# Tuning a nanobody against a bacterial DUF6673 protein

The target was a DUF6673 domain-containing protein from bacteria.

Target sequence: MKAINIEVNRTGFPVTLAGIEFFFDCSTEHIEKYESKYVEVENKLKELDETDSVESQKEALKLGYDVMLGEGAFNQLYEKVPDLLAWINAFFDLSSGIGQNVDEFKKEQEQKSNQLKSKYLSKKSKKKG

Starting nanobody, numbered sequentially rather than by an antibody scheme: EVQLVESGGGLVQPGGSLTLSCAASGFTVSSYPTAWYRQAPGKKRELVAGIIISSLGAYMDSVKGRFTISRDNAKNSVYLQMNSLRAEDTAVYYCATIIIVDYQLKSVWGQGTLVTVSS

Co-folded model of the target and the binder:
């Protein structure tokens, strides 16, 4: 008997920062959990805003990076490049890049759905009573 | 329909002052990080100042002490106060904000406002 070897690909894309590779998961399950994390992040940022320190700004960046890339991501990144302004700058570029990729992914899924729907409707219109 | 619109650019002499404004529409700016970038002719775009939490700005070294970023929640706007302007500050200035759309952090950019510092 021969082994069955089927490749199953995760939905998402790689993200590389300062030579460190992360994976952004675009699965429905992951995106739904992502929403609940925004409420927690927003509340935490409000607390940090009241403290107004350099440490508070680093913690705010950590929350943002870890929401996008996973828990512990900012600590890895900052250890490699300990430069707060560099990570503020990269945060804007990262957010833009992830947003573009998610938008492209959504457009591709909508186009595939519309093509299937159009193909079904076309077959239905060719059937005359 | 999210949008950022910069204004306040113009021609000013060295040592002068300008206030740049960044008006947001389609979202509330008060809860989101905002930054000012600039791009001089033939140069790469560079971060000038950023505000992540409402009371603390971060600045590039060359503008620290001269520029101040601030946010006015009642006007849904972010400002860049530029004092002691120098010829090297001449650039198109852009504001950018990170917002949450469809469970993603996403950057929104304005079209830019020109600042010229010349005698």
């Amino acid at each position: 008997m021969k082994a069955i070897n089927i490749e199953v690909n995760r939905t998402g894309f790689p993200v590389t920062l300062a030579g460190i590779e992360f994976f952004f998961d675009c699965s429905t399950e992951h995106i739904e959990k992502y929403e609940s994390k925004y409420v927690e992040v927003e509340n935490k940022l409000k607390e940090l805003d009241e403290t107004d320190s350099v440490e508070s700004q680093k913690e705010a960046l950590k929350l943002g990076y870890d929401v996008m890339l996973g828990e512990g991501a900012f600590n890895q990144l900052y250890e490699k490049v300990p430069d707060l302004l560099a990570w503020i700058n990269a945060f804007f570029d990262l957010s833009s890049g992830i947003g573009q990729n998610v938008d492209e992914f959504k457009k591709e899924q909508e186009q595939k759905s519309n093509q299937l729907k159009s193909k079904y409707l076309s077959k239905k219109s060719k059937k005359k009573g | 329909e999210v949008q950022l619109v910069e204004s306040g650019g113009g021609l000013v002499q060295p040592g002068g002052s300008l206030t740049l404004s960044c008006a947001a529409s389609g979202f509330t700016v008060s809860s989101y990080p905002t930054a000012w970038y600039r791009q001089a002719p033939g140069k790469k775009r560079e971060l000038v100042a950023g505000i992540i939490i409402s009371s603390l700005g971060a600045y590039m070294d060359s503008v620290k002490g001269r520029f101040t970023i601030s946010r006015d929640n009642a006007k849904n706007s972010v400002y860049l106060q530029m004092n002691s302007l120098r010829a090297e500050d001449t650039a198109v200035y852009y504001c950018a904000t990170i917002i949450i759309v469809d469970y993603q952090l996403k950057s929104v950019w304005g079209q830019g406002t020109l600042v010229t510092v010349s005698s």

All structures and outcomes here were computed from models of the binding interface, not measured.

## Step 1: K106R+S107P

The first step made two adjacent changes in the binder's CDR3, K106R+S107P, and computed binding went up. Lys106 had formed a salt bridge with the target's Asp103, and Arg106 preserved it. Pro107 rested against the target's Ser96, as the serine had before it.

Since the partners stayed the same, the contacts alone did not explain the gain. Arginine's broad guanidinium group may have met the carboxylate more easily, or proline may have stiffened the loop, but neither change was tested alone. Both were carried into the working design.

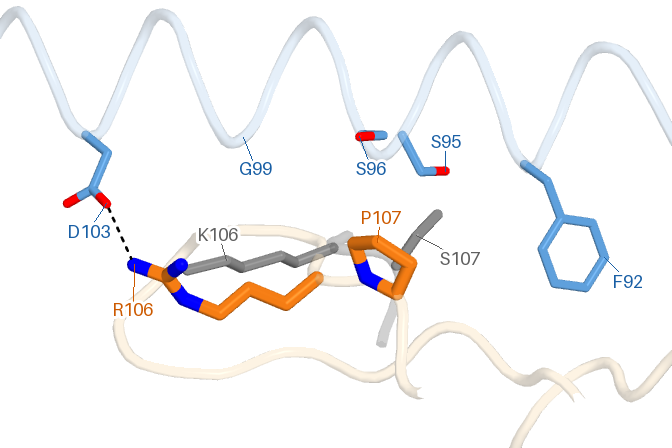
K106R+S107P near target residues Ser95, Ser96, Gly99 and Asp103, with old side chains in gray, new ones in orange and the target's residues in blue. Here and below, any dashes link polar atoms that lie close in one sampled model; only those that persist from model to model count as bonds in the text.

## Step 2: I53V

With I53V in CDR2, predicted binding stayed about the same. Ile53 had lain against the target's Leu48, Ser56, Gln57 and Ala60. Valine, one carbon smaller, kept the Ala60 contact and made a backbone hydrogen bond to Gln57. Elsewhere, a few contacts disappeared, including the hydrogen bond from binder Tyr37 to target Asn89.

The position seemed to tolerate a smaller side chain without benefiting from it, and the working design kept isoleucine.

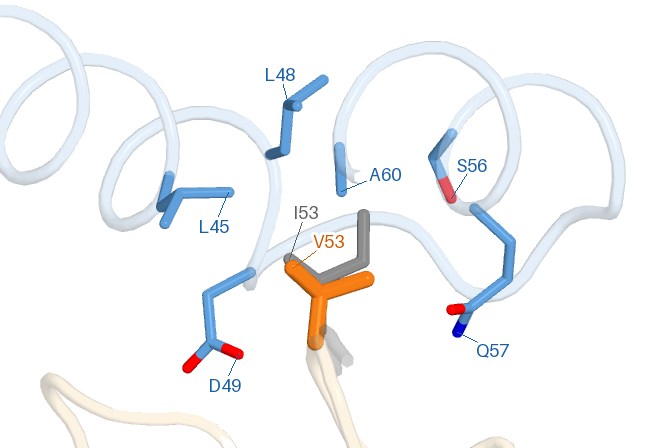
I53V among target residues Leu48, Ser56, Gln57 and Ala60.

## Step 3: A35I+S55H

The pair A35I+S55H, in CDR1 and CDR2, gave a far poorer predicted binder. Ala35 had sat against the ring of the target's Phe92, and Ser55 had hydrogen-bonded to Asp52 in a target loop. The variant could not be placed reliably on the target, so its contacts were unknown.

Isoleucine may have crowded Phe92, or histidine may have been unable to replace serine's short polar link. Either could have caused the drop, and both were discarded.

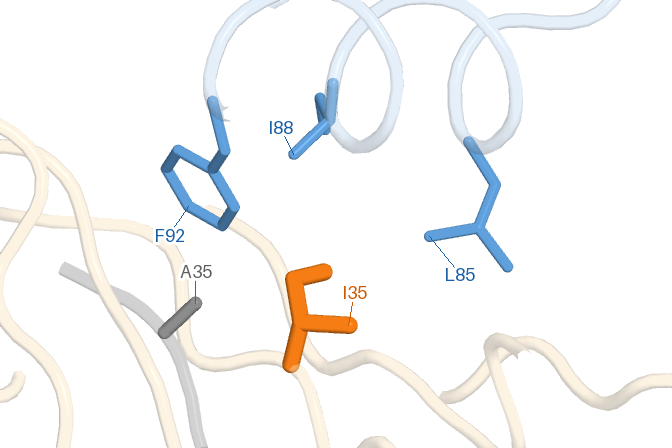
A35I beside target residues Leu85, Ile88 and Phe92.

## Step 4: I98V+Y103G

Two CDR3 side chains were shortened in I98V+Y103G, which came out roughly level in the prediction. Ile98 had touched the target's Phe91, Phe92 and Ser95, whereas Val98 reached only Phe92. Tyr103 had leaned on the target's Ile31 and Glu35, while Gly103 merely grazed Glu35 and Tyr38.

Losing a whole aromatic ring at no net cost suggested that Tyr103 contributed little, although the two changes might have offset each other. Neither was adopted at this step.

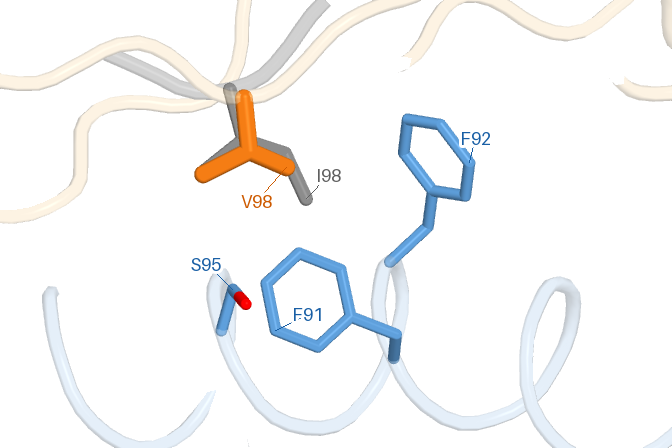
I98V next to target residues Phe91, Phe92 and Ser95.

## Step 5: Y59W

After the single CDR2 change Y59W, computed binding went down sharply. Tyr59 had made only glancing contact with the target's Leu85, yet the tryptophan variant had no dependable binding geometry.

So slight a contact did not explain so large a loss. Tyrosine may have supported the shape of the binder itself in a way that a different ring could not. It stayed in the working design.

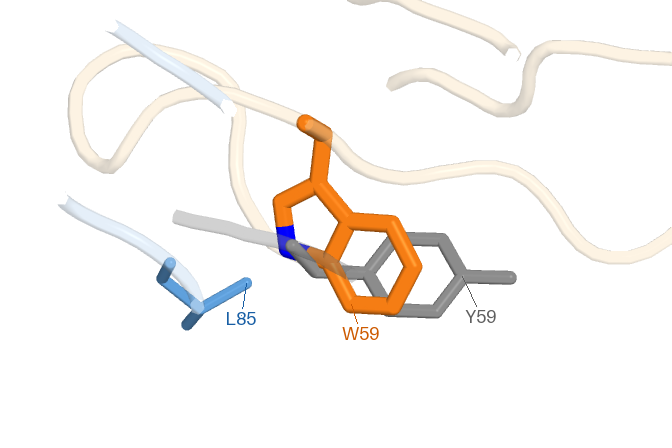
Y59W near the target's Leu85.

## Step 6: Q104K

The variant with Q104K in CDR3 was predicted to bind more weakly. Gln104 had only brushed the target's Val102, and with lysine the binder's placement became uncertain.

A positive charge may have been unwelcome beside that nonpolar helix residue, since charged groups are costly to shield from water. No reliable new contacts were available to check this idea, and glutamine was retained.

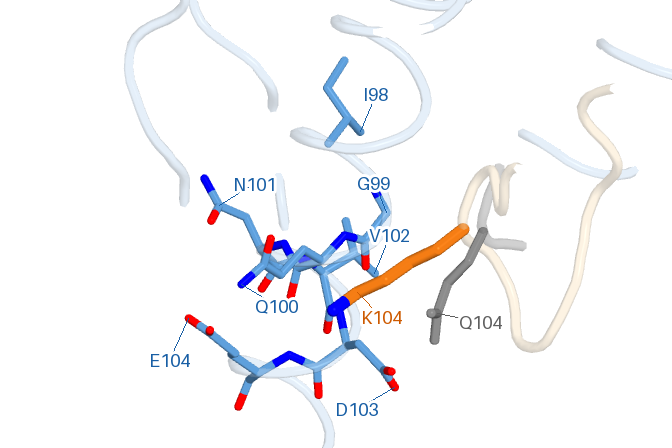
Q104K, with the variant laid onto the earlier design's pose, near target residues Ile98, Gly99, Val102 and Asp103.

## Step 7: A58S+R106E

Combining a CDR2 change with one in CDR3, A58S+R106E came out behind in the prediction. Ala58 had touched the target's Leu85, while Ser58 met Ile88 and hydrogen-bonded to Asn89. Arg106 had paired with the target's Asp103, but Glu106 found no lasting partner.

The binder also shifted. Its Tyr32 reached target Glu42 and its Ile52 reached target Phe91 and Phe92, while its Tyr37, Leu47 and Ile53 each lost a contact. Replacing a salt bridge with two like charges was a plausible cause of the decline, though Ser58 could have contributed. The pair was dropped.

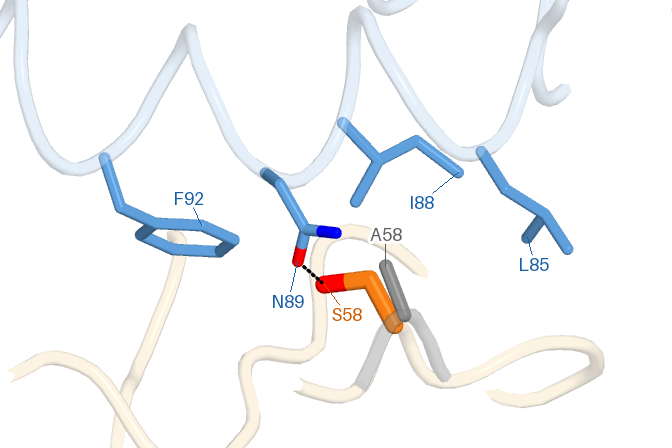
A58S, with the old binder laid onto the new pose, beside target residues Leu85, Ile88, Asn89 and Phe92.

## Step 8: I52N+Y103H

Computed binding fell steeply with I52N+Y103H, in CDR2 and CDR3. Ile52 had nestled among the target's Ala60, Leu61 and Ile88, and Tyr103 had contacted its Ile31 and Glu35. No trustworthy arrangement emerged for the new complex.

Because removing the ring at binder position 103 had been tolerated in step 4, suspicion fell mainly on Asn52, a polar amide facing a hydrophobic patch. That remained an inference, and neither change was kept.

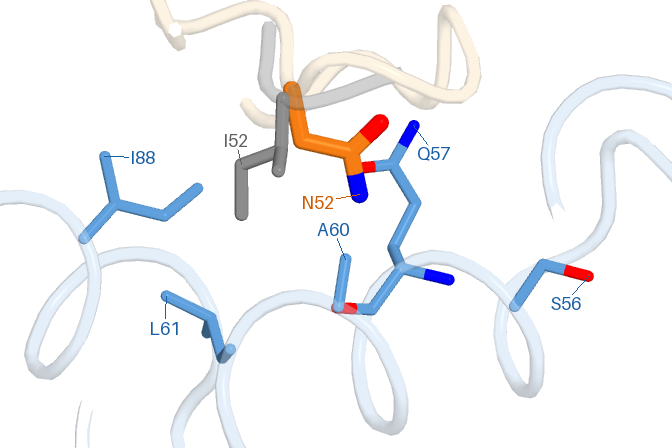
I52N, with the variant laid onto the earlier design's pose, among target residues Gln57, Ala60, Leu61 and Ile88.

## Step 9: L56W+Y59N

The CDR2 pair L56W+Y59N was predicted to destabilize the complex greatly. Leu56 had lain along the target's Ser53, Val54 and Gln57, with backbone hydrogen bonds to Asp52 and Gln57. Tyr59 had just reached the target's Leu85. The variant's position was too uncertain to assign contacts.

Tryptophan might have been awkward beside the target loop. However, replacing Tyr59 alone had already been very costly in step 5, which made that position the likelier cause. The working design was left as it was.

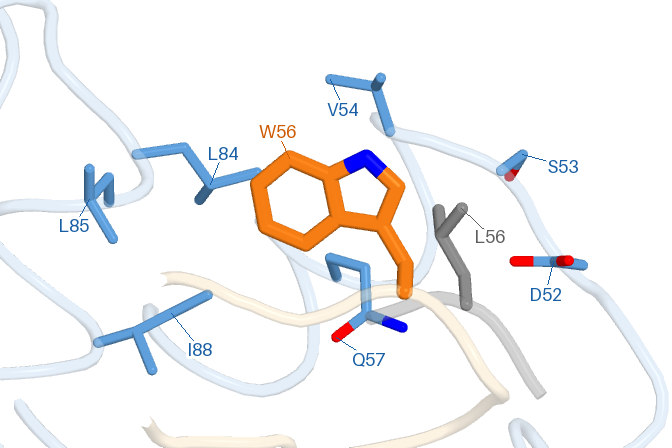
L56W near target residues Asp52, Ser53, Val54, Gln57 and Leu84.

## Step 10: I52Y+S54Y

Placing two tyrosines in CDR2, I52Y+S54Y, produced a much poorer predicted binder. Ile52 had fitted against the target's Ala60, Leu61 and Ile88. Ser54 had hydrogen-bonded to the target's Asp52 and made a backbone hydrogen bond to its Asp49. With both replaced, the model gave no convincing bound position.

Two large rings may simply have needed more room than this close-fitting loop offered. Their effects could not be separated, and both were set aside.

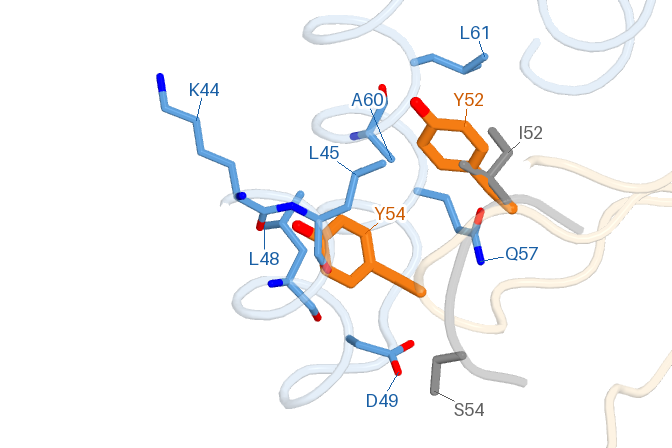
I52Y+S54Y, with the variant laid onto the earlier design's pose, near target residues Leu45, Leu48, Asp49, Gln57, Ala60 and Leu61.

## Step 11: L105F

With L105F in CDR3, the nanobody was predicted to bind more tightly. In the working design, Leu105 had made steady contact only with the target's Met68. Phe105 kept that contact and added the target's Tyr38, Gly64, Val67 and Phe91. Elsewhere, binder Ser55 gained a backbone hydrogen bond to target Asp52, while binder Leu56 and Tyr103 each lost a contact.

The flat ring appeared to fill a hydrophobic pocket between target helices, where Gly64, having no side chain, probably left room for it. As the only change, Phe105 could be credited with the gain, and it joined the working design.

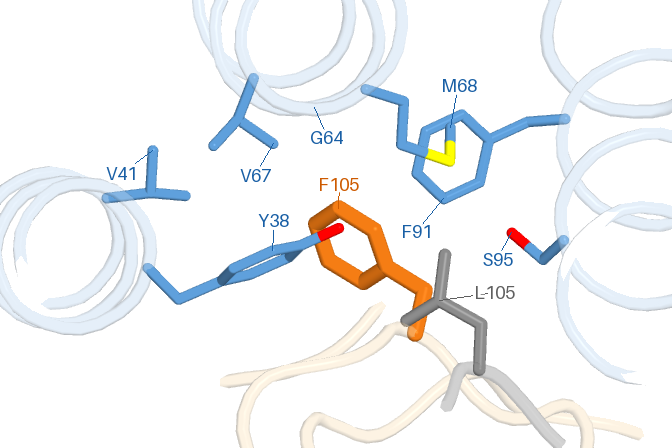
L105F among target residues Tyr38, Gly64, Val67, Met68 and Phe91.

## Step 12: S30R+I98V

The combination S30R+I98V, in CDR1 and CDR3, came out ahead in the prediction. Ser30 had scarcely reached the target's Leu45 and Lys46. Arg30 hydrogen-bonded to the backbone of the target's Leu45, Lys46 and Leu48 and formed a salt bridge with its Glu50. Val98 touched the target's Phe91 and Phe92, just as Ile98 had.

Arginine's length and multiple hydrogen-bond donors suit a cluster of backbone carbonyls beside an acidic residue. It therefore seemed the likelier contributor, though it was not tested alone. Both changes were carried forward.

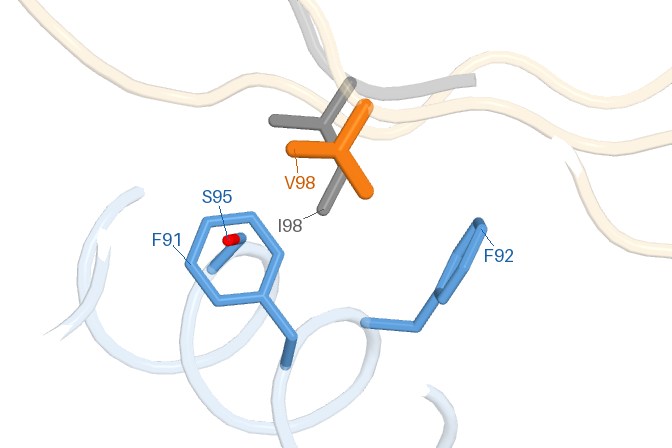
I98V beside target residues Phe91, Phe92 and Ser95.

## Step 13: S55N+L56W

Computed binding held about steady with S55N+L56W in CDR2. Ser55 had made two kinds of hydrogen bond to the target's Asp52, and Asn55 kept only the backbone one. Trp56 retained leucine's contacts with the target's Ser53 and Val54 and added Asp52 and Leu84, but lost the backbone bond to Gln57. Binder Ile53 picked up such a bond, while binder Arg30 lost part of its hold on the target backbone.

The gains and losses apparently cancelled, and the pair was not adopted. The tolerance of Trp56 here also pointed toward Y59N as the trouble in step 9.

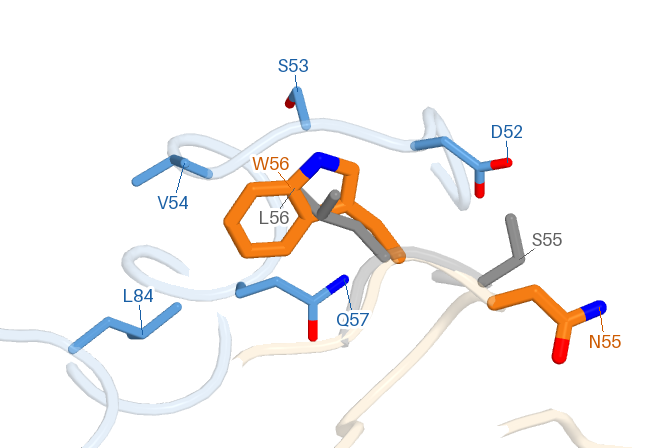
S55N+L56W alongside target residues Asp52, Ser53, Val54, Gln57 and Leu84.

## Step 14: R30Q+I53H

The variant R30Q+I53H, altered in CDR1 and CDR2, was about as good a predicted binder as the working design. Gln30 gave up arginine's hydrogen bonds and salt bridge, only skimming the target's Glu50. His53 kept isoleucine's contacts with the target's Leu48 and Ala60, reached Glu50, and made backbone hydrogen bonds involving Leu45 and Ser56. Neighbouring CDR2 contacts rearranged as well.

Histidine may have compensated by taking over some of arginine's partners. With no net gain, Arg30 and Ile53 remained.

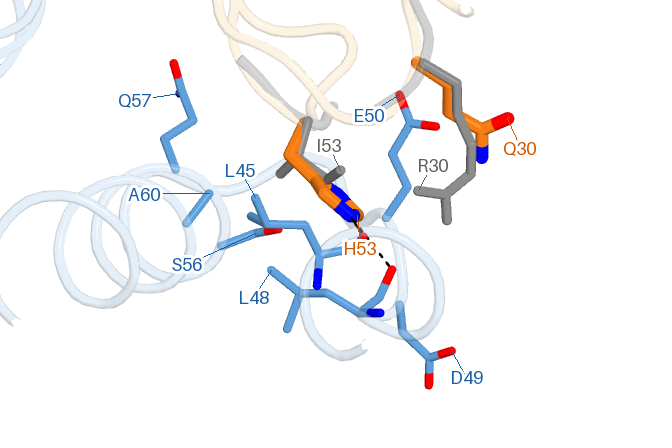
R30Q+I53H near target residues Leu45, Leu48, Glu50, Ser56 and Ala60.

## Step 15: Y103G+Q104L

In CDR3, Y103G+Q104L left predicted binding essentially unchanged. Tyr103 had rested on the target's Glu35 and Val39, whereas Gly103 made a backbone hydrogen bond to its Tyr38. Leu104 kept glutamine's contact with the target's Val102 and added Tyr34.

As in step 4, the binder's ring at 103 seemed dispensable. Position 104 accepted leucine in this pairing, although lysine had hurt, which fitted a preference for uncharged side chains. Neither change was taken up.

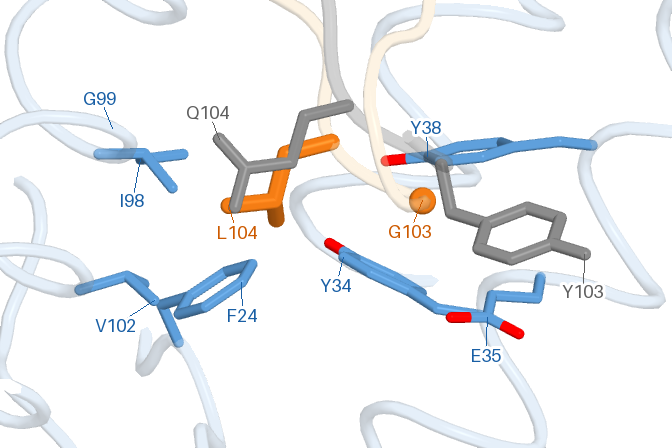
Y103G+Q104L among target residues Tyr34, Glu35, Tyr38 and Val102.

## Step 16: F105L

The change F105L returned leucine to this CDR3 position, and the variant was predicted to bind far more weakly. Leu105 still touched the target's Tyr38 and Met68 but no longer reached Gly64, Val67 or Phe91. Farther away, binder Arg30 lost hydrogen bonds to the target backbone, and binder Ile52 lost contact with target Gln57.

This reversal supported the reading of step 11: hydrophobicity alone seemed insufficient without the size and shape to fill the pocket. Phe105 stayed.

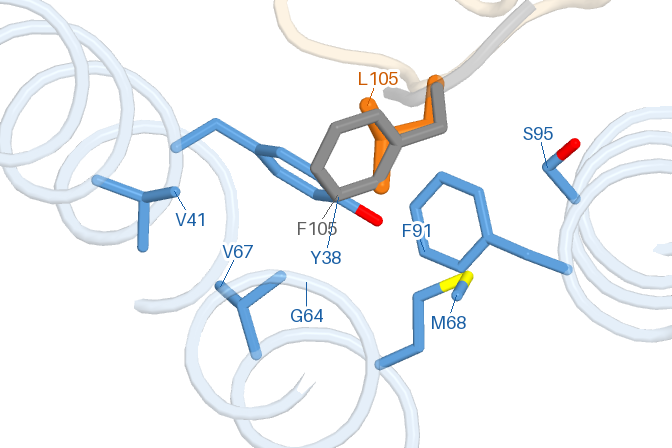
F105L among target residues Tyr38, Gly64, Val67, Met68 and Phe91.

## Step 17: S31W+V101K

Together, the CDR1 and CDR3 changes S31W+V101K were predicted to stabilize the complex. Ser31 had lightly touched the target's Leu45 and Lys46, and Trp31 settled against Lys46. Binder position 101 had no persistent target contact as either valine or lysine. Binder Gln104 gained contact with target Tyr34, while binder Arg30 lost its hydrogen bonds to the target backbone.

An indole ring can lie favorably along a lysine side chain, which may have outweighed those losses. An indirect effect of Lys101 on loop shape or charge was also possible. Both entered the working design.

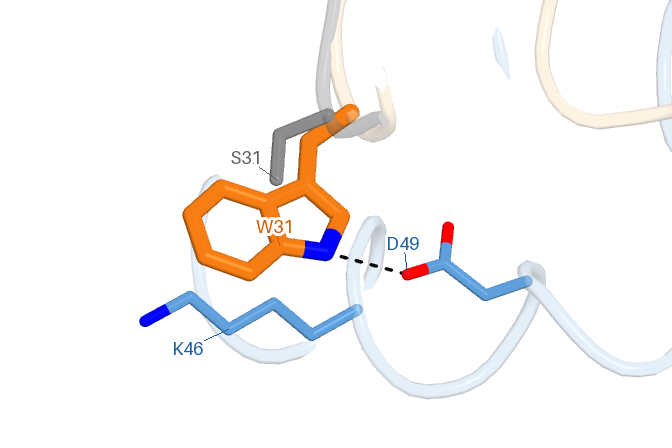
S31W beside target residues Lys46 and Asp49.

## Step 18: I52Y+T97R

With I52Y+T97R, in CDR2 and CDR3, computed binding went down by a wide margin. Ile52 had contacted the target's Gln57, Ala60 and Leu61, while Thr97 had hardly met its Phe92. The variant could not be positioned with any certainty.

Every variant that replaced Ile52 had now fared badly, suggesting a need for a compact hydrophobic residue there. Each carried a second change, however, and the long, charged Arg97 could have been disruptive itself. The pair was discarded.

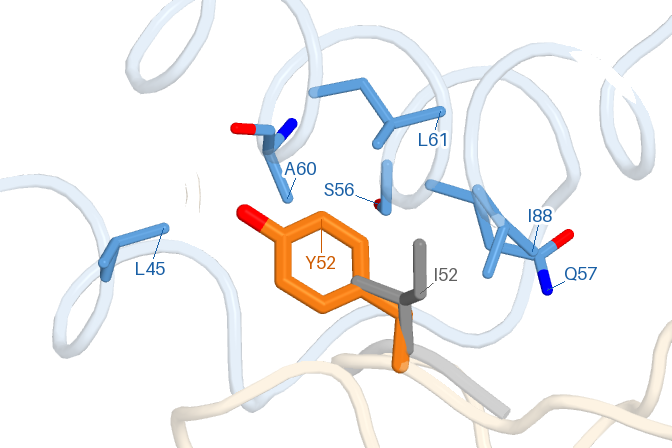
I52Y, with the variant laid onto the earlier design's pose, near target residues Gln57, Ala60, Leu61 and Ile88.

## The final design

The working design from step 17 was the best overall and a far better predicted binder than the starting nanobody. It carried S30R+S31W+I98V+V101K+L105F+K106R+S107P, and its interface was modelled with confidence.

Final sequence: EVQLVESGGGLVQPGGSLTLSCAASGFTVRWYPTAWYRQAPGKKRELVAGIIISSLGAYMDSVKGRFTISRDNAKNSVYLQMNSLRAEDTAVYYCATVIIKDYQFRPVWGQGTLVTVSS

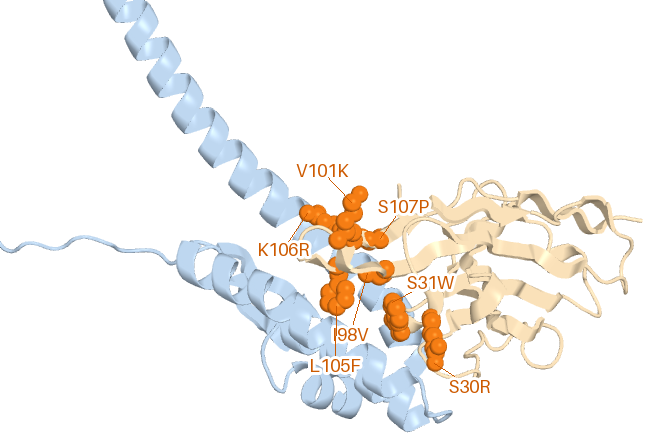
The whole final complex, with the target in pale blue, the binder in pale orange and the side chains that differ from the start as orange spheres.

## What this target wants from a binder

The predictions favored close hydrophobic contact with the target's helices. The clearest preference was for phenylalanine over leucine at binder position 105, in the pocket formed by target Tyr38, Gly64, Val67, Met68 and Phe91. Nearby, the binder's small Pro33, Ala35, Ala96 and Val98 accommodated target Phe91 and Phe92. Binder Ile52 covered target Ala60 and Leu61, and the framework contributed Leu47 against target Leu85 and Ile88.

Around this core, the favored design had a positive residue at 106 facing target Asp103, with proline beside it, and hydrogen bonds from binder Tyr32 and Tyr37 to target Glu42 and Asn89, respectively. Arg30 and Trp31 in CDR1 each arrived in a favorable pair, though arginine's backbone bonds did not last. Binder positions 53, 55, 56 and 103 accepted some substitutions without predicted benefit.

The predictions argued against replacing the binder's Tyr59, despite its slight target contact, and against lysine at 104. With less certainty, because the changes came in pairs, they also disfavored a polar or aromatic residue at 52, a negative charge at 106, and added bulk at 35, 54 or 97.